Interviewer: This site on a bacterial type IV restriction endonuclease Mrr domain-containing protein mixes charged side chains, hydrophobic ones and exposed backbone. How does a nanobody cover the greasy parts without stranding the polar groups?

The target is: MNDTSLKHGKRIEENIVSSLRLAGFYLRTGGDLDHNHKIDFAIHINKQLVGVQCSLKKNAVKARAAKICALDVVPRFIYLHVGVGFFTDYKKEYGSELYRIFNWIIGKYSRHQALMLSICRRGLRVDVI

The starting nanobody is: QVQLQESGGGLVQAGGSLRLSCAASGRTFSRYWMGWYRQAPGKERELVATISGSGIIIYADSVRGRFTIARDNAKNTVYLQMNSLNPEDTAVYYCNAELFGPKTEGSVQYWGQGTQVTVSS

Designer: We can examine that one mutation at a time, comparing each variant with the working design, the best so far. Structures and binding outcomes alike are computed, not measured. Numbering runs sequentially along each chain rather than following an antibody scheme.

Interviewer: Take T28N, in CDR1. Does it gain or lose affinity?

Designer: The binder's Thr28 has no steady contact with the target. The variant gains predicted affinity and becomes the working design. Asn28 has no steady partner either, so the contacts don't explain the gain.

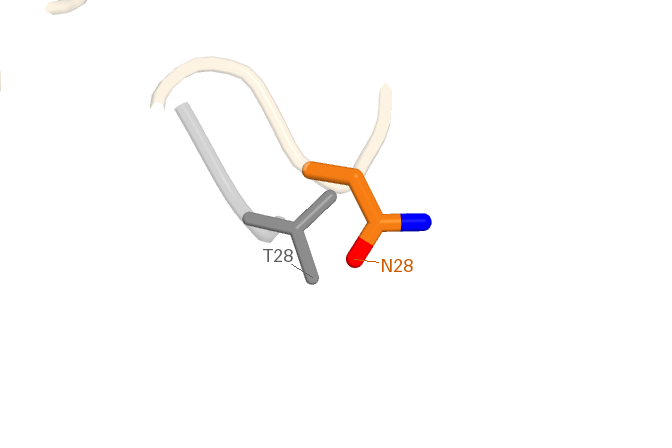
T28N, with the old side chain gray and the new one orange; target residues, blue in close-ups, are too distant to appear here. Only one of the repeated predictions is pictured each time, with dashes for its possible hydrogen bonds; the discussion ignores those that don't recur across predictions.

Interviewer: Does Y59S, in CDR2, disrupt association?

Designer: Tyr59 rests against the target's Arg122 and Gly123. Predicted association is severely disrupted, so tyrosine stays. Ser59 makes no lasting contact and the pose shifts, costing the binder's Ser54, Ile57 and Arg64 contacts too. A large ring here probably helps seat the nanobody.

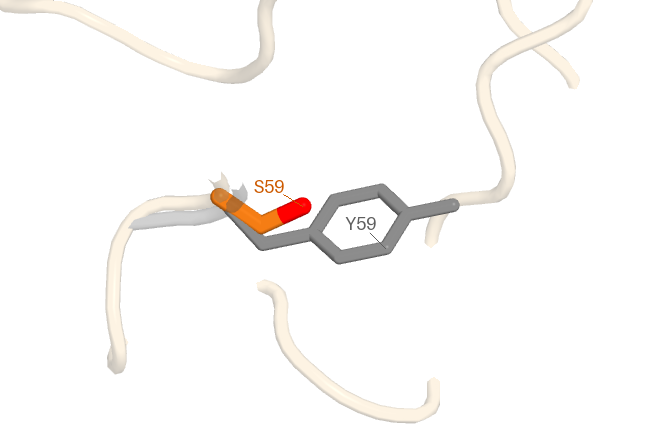
Y59S, with the old binder laid onto the new pose and no target residue near enough to draw.

Interviewer: Is binding diminished with I57Y?

Designer: Ile57, in CDR2, touches the target's Gly123 and forms a backbone-to-backbone hydrogen bond with its Leu124. Predicted binding is greatly diminished. No reliable pose emerges, so I can only infer that tyrosine is too bulky for the backbones to pair.

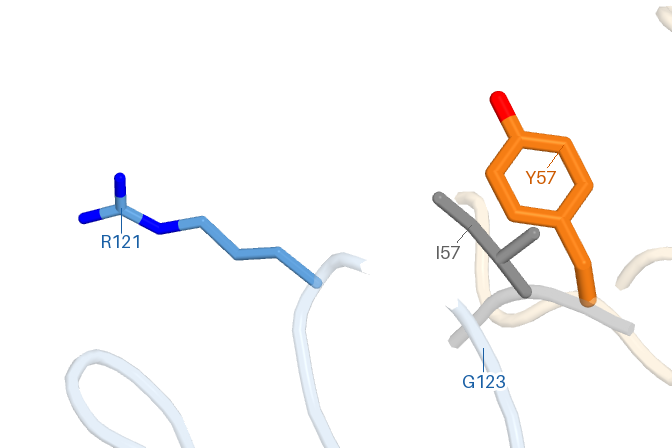
I57Y beside the target's Arg121 and Gly123.

Interviewer: Is S54A harmful or helpful to the complex?

Designer: Ser54, also in CDR2, lies against the target's Tyr94 and hydrogen-bonds to its Glu97 through both backbone and side chain. The mutation is predicted to be very harmful. The binder's placement becomes uncertain, perhaps because alanine removes the hydroxyl and offers nothing in exchange.

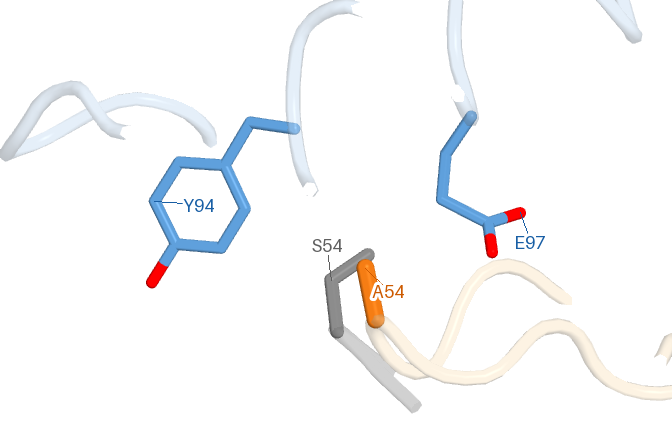
S54A with the target's Tyr94 and Glu97.

Interviewer: Characterise the effect of I56D.

Designer: Ile56 of CDR2 nestles among the target's Phe86, Ile101 and Ile119. The computed effect is strongly unfavourable, with no trustworthy arrangement of the complex. Burying a carboxylate among hydrophobic side chains strips away its water without supplying a partner, which is the likely problem.

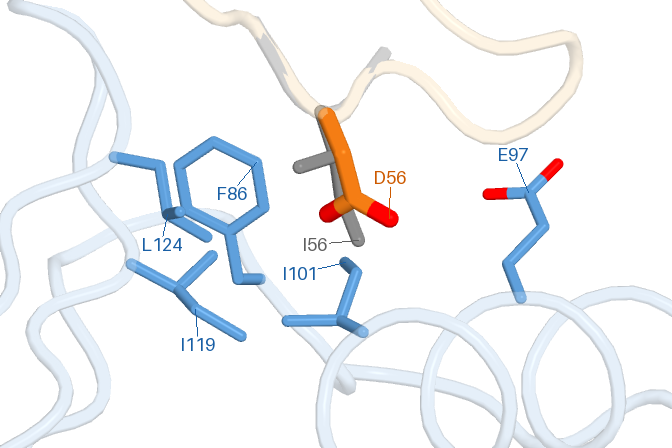
I56D laid onto the earlier pose, with the target's Phe86, Glu97, Ile101, Ile119 and Leu124.

Interviewer: How does S54Y stack up against the working design?

Designer: It replaces the same serine that meets the target's Tyr94 and Glu97. It falls far behind in the predictions and finds no convincing pose. Tyrosine has a hydroxyl, but at the tip of a long, rigid side chain that may not fit here.

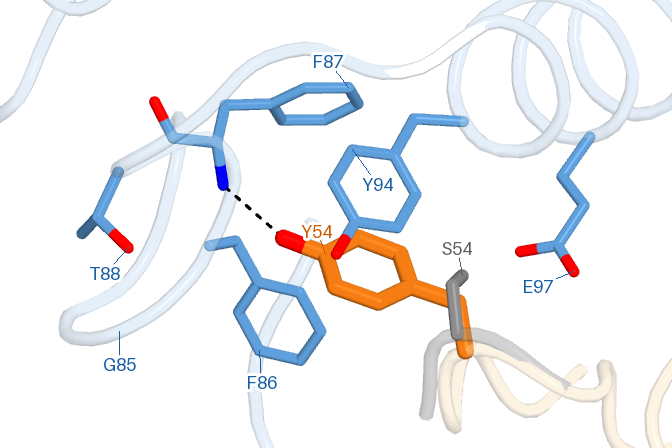
S54Y amid the target's Gly85, Phe86, Phe87, Thr88, Tyr94 and Glu97.

Interviewer: Tell me whether G53E gains or loses affinity.

Designer: Gly53, in CDR2, only grazes the target's Glu97 in the working design. The variant loses a great deal of predicted affinity. Its pose is unreliable, but glutamate plausibly crowds the loop and brings a negative charge up against Glu97.

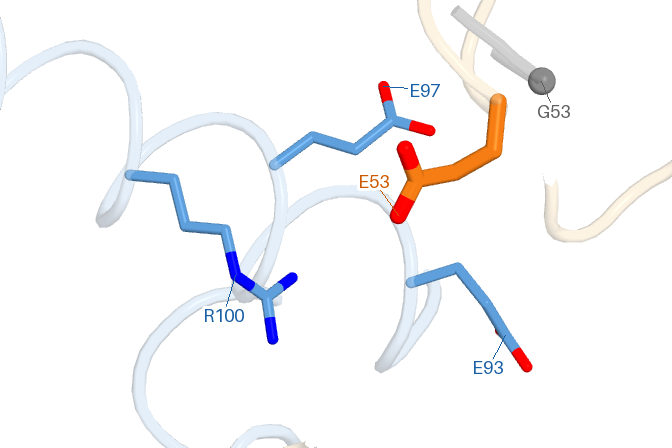
G53E laid onto the earlier pose, with the target's Glu93, Glu97 and Arg100.

Interviewer: Does Q109H, in CDR3, disrupt association?

Designer: Gln109 has no regular partner on the target. Predicted association is promoted, and the working design becomes T28N+Q109H. His109 makes no steady contact either. Elsewhere, the binder's Ile58 and Phe100 pick up the target's Trp104 and Tyr99 respectively, while its Tyr59 slips off the target's Gly123. The benefit may therefore be indirect.

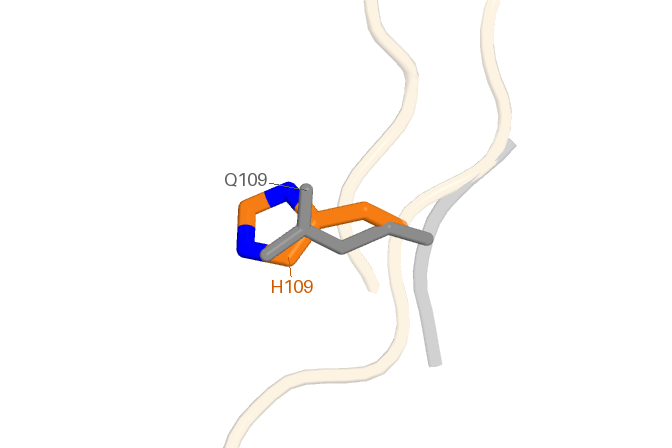
Q109H, with the old binder laid onto the new pose and no target residue within drawing range.

Interviewer: Is binding diminished in the E98Q variant?

Designer: Glu98 of CDR3 forms a salt bridge with the target's Arg100. Modelled binding is sharply diminished. Gln98 holds no steady contact, and the binder's Trp33 and Phe100 lose some packing, although its Lys103 reaches the target's Trp104. Glutamine is nearly the same size as glutamate, so the missing charge is the probable cause.

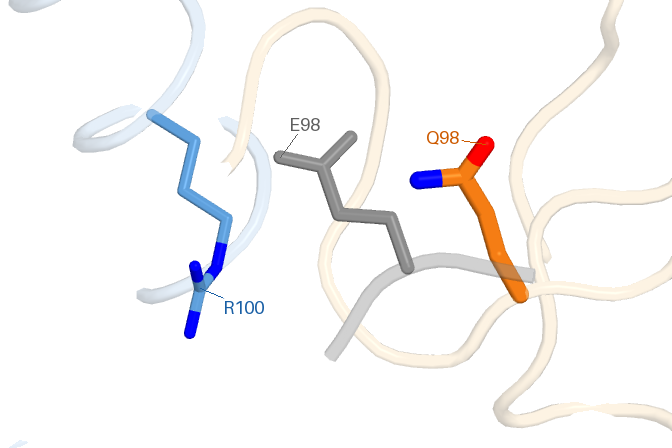
E98Q with the target's Arg100.

Interviewer: Does F100K help or harm the complex?

Designer: The binder's Phe100, in CDR3, lies along the target's helix at Tyr99, Arg100 and Asn103. The predicted harm is large. Lys100 keeps only the contact with Arg100, placing positive charges close together. Repulsion and lost aromatic packing probably both contribute.

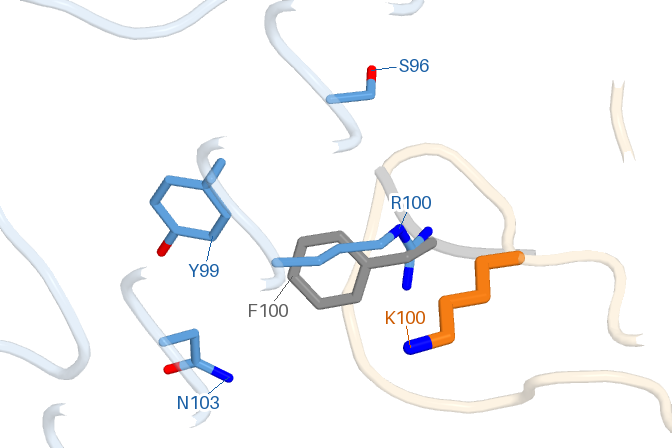
F100K with the target's Ser96, Tyr99, Arg100 and Asn103.

Interviewer: What effect does S54H have?

Designer: Ser54 still touches the target's Tyr94 and hydrogen-bonds to its Glu97. The predicted effect is about neutral, so serine stays. His54 keeps the backbone bond and presses against the target's Phe87, Tyr94 and Glu97. That packing may repay the lost side-chain bond, whereas alanine seems too small to compensate and tyrosine too large.

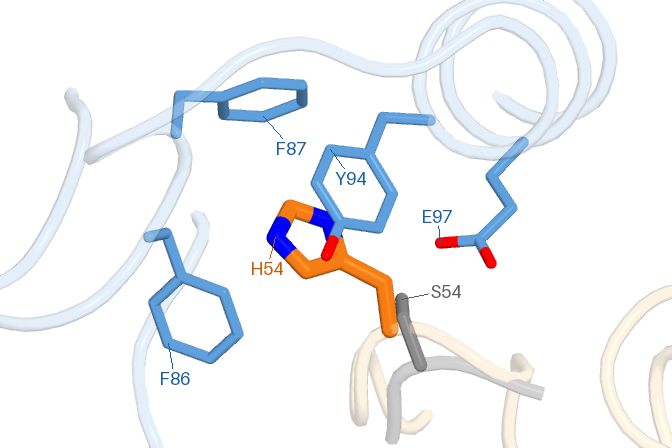
S54H with the target's Phe86, Phe87, Tyr94 and Glu97.

Interviewer: How does G101N compare with the working design?

Designer: Gly101, in CDR3, makes no consistent target contact. The variant comes out ahead on predicted binding and is carried forward. Asn101 makes none either, but the binder's Glu105 now leans on the target's Tyr99. Replacing a flexible glycine may favour a useful loop shape.

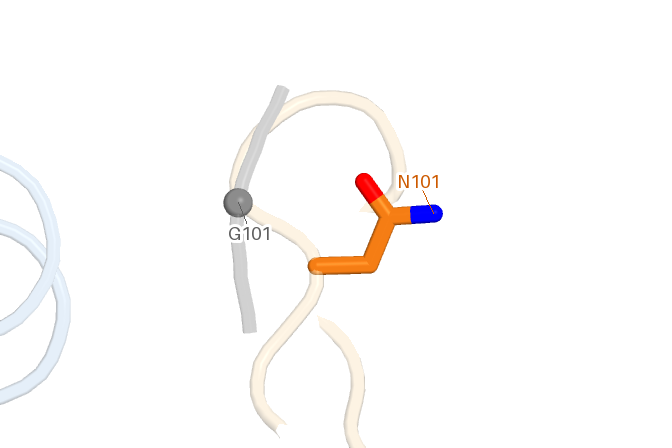
G101N, with no target residue close enough to show.

Interviewer: Does S52Q gain or lose affinity?

Designer: Ser52, in CDR2, touches the target's Glu97 and hydrogen-bonds to it. Predicted affinity drops steeply. Gln52 still touches Glu97 but lacks the hydrogen bond, and the binder's Trp33 loses the target's Ile101. Glutamine can donate hydrogen bonds, but its reach is probably too long here.

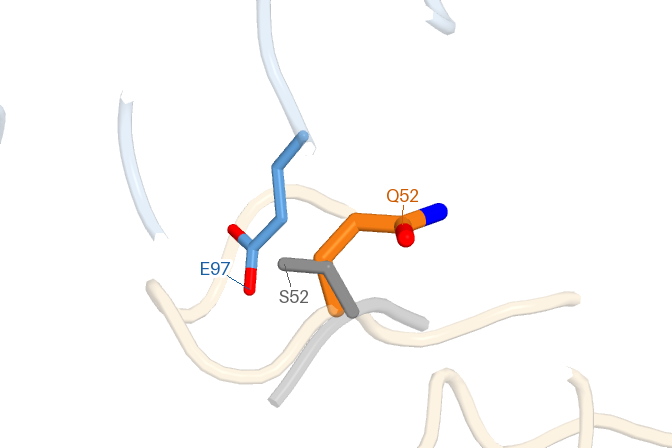
S52Q with the target's Glu97.

Interviewer: Does Y59W disrupt association?

Designer: In the current working design, Tyr59 contacts the target's Gly123. Predicted association is essentially unaffected, and tyrosine is retained. Trp59 hydrogen-bonds to the backbone of the target's Arg122, while the binder's Phe100 and Glu105 gain contacts with the target's Asn103 and Asn46 respectively. Set beside Y59S, this suggests that either large ring can serve.

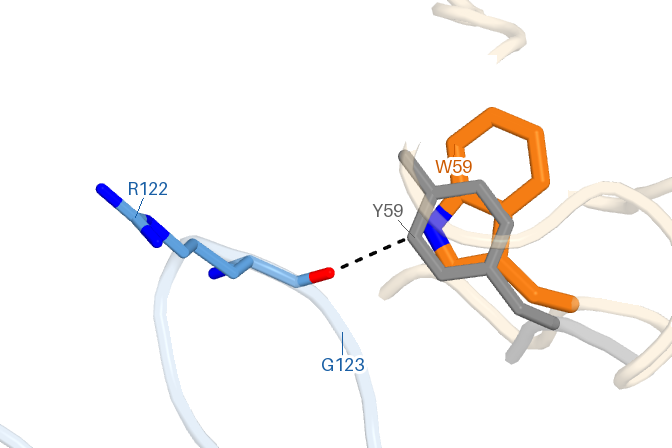
Y59W with the target's Arg122 and Gly123.

Interviewer: Is binding diminished with I58F?

Designer: Ile58, in CDR2, sits against the target's Trp104 and Leu124. Predicted binding is about the same, so isoleucine stays. Phe58 keeps both partners, suggesting that either hydrophobic shape suits this patch. New CDR3 contacts with the target's Tyr99 and Asn103 bring no clear advantage.

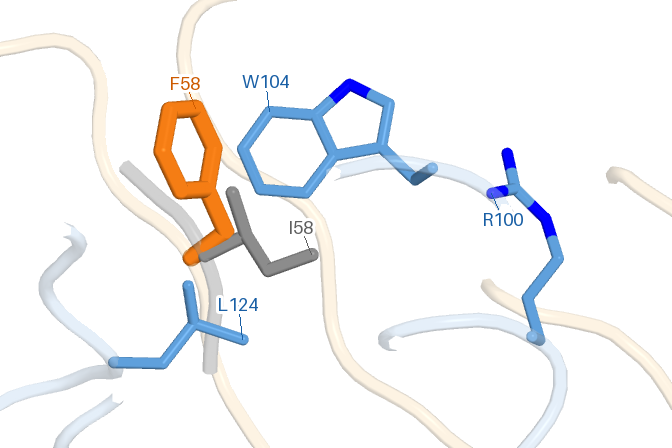
I58F with the target's Arg100, Trp104 and Leu124.

Interviewer: Which design is best overall?

Designer: T28N+G101N+Q109H. Its predicted binding is far better than the starting design's, and its interface is modelled with confidence, although none of the new side chains steadily touches the target.

Its sequence is: QVQLQESGGGLVQAGGSLRLSCAASGRNFSRYWMGWYRQAPGKERELVATISGSGIIIYADSVRGRFTIARDNAKNTVYLQMNSLNPEDTAVYYCNAELFNPKTEGSVHYWGQGTQVTVSS

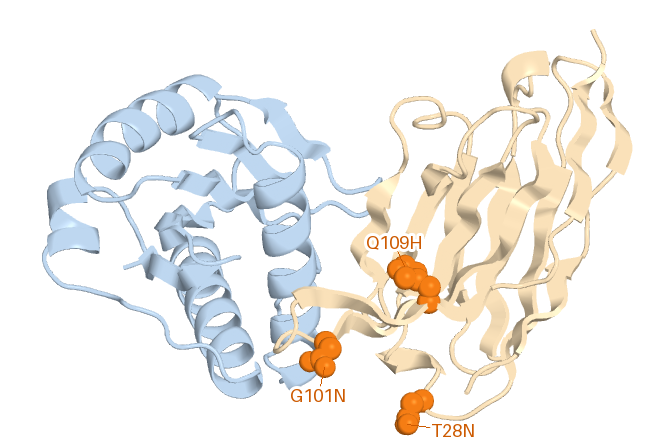
The final complex, with the target pale blue, the binder pale orange and the side chains of T28N+G101N+Q109H as orange spheres.

Interviewer: So what does this target want from a binder?

Designer: In CDR2, the predictions favour compact residues around the target's Glu97: Ser52, Gly53 and Ser54, with histidine tolerated at 54. They favour hydrophobic Ile56 against the target's Phe86, Ile101 and Ile119, and Ile57 where the backbones pair. Position 58 accepts isoleucine or phenylalanine, and 59 tyrosine or tryptophan. In CDR3, they favour acidic Glu98 and aromatic Phe100 around the target's Arg100.

They argue against putting charge into the hydrophobic patch, placing like charges beside the target's Glu97 or Arg100, or neutralising the salt bridge. They also disfavour glutamine at binder position 52, alanine at 54, tyrosine at 54 or 57, and serine at 59. The predicted gains come from keeping that core intact and changing positions outside direct contact.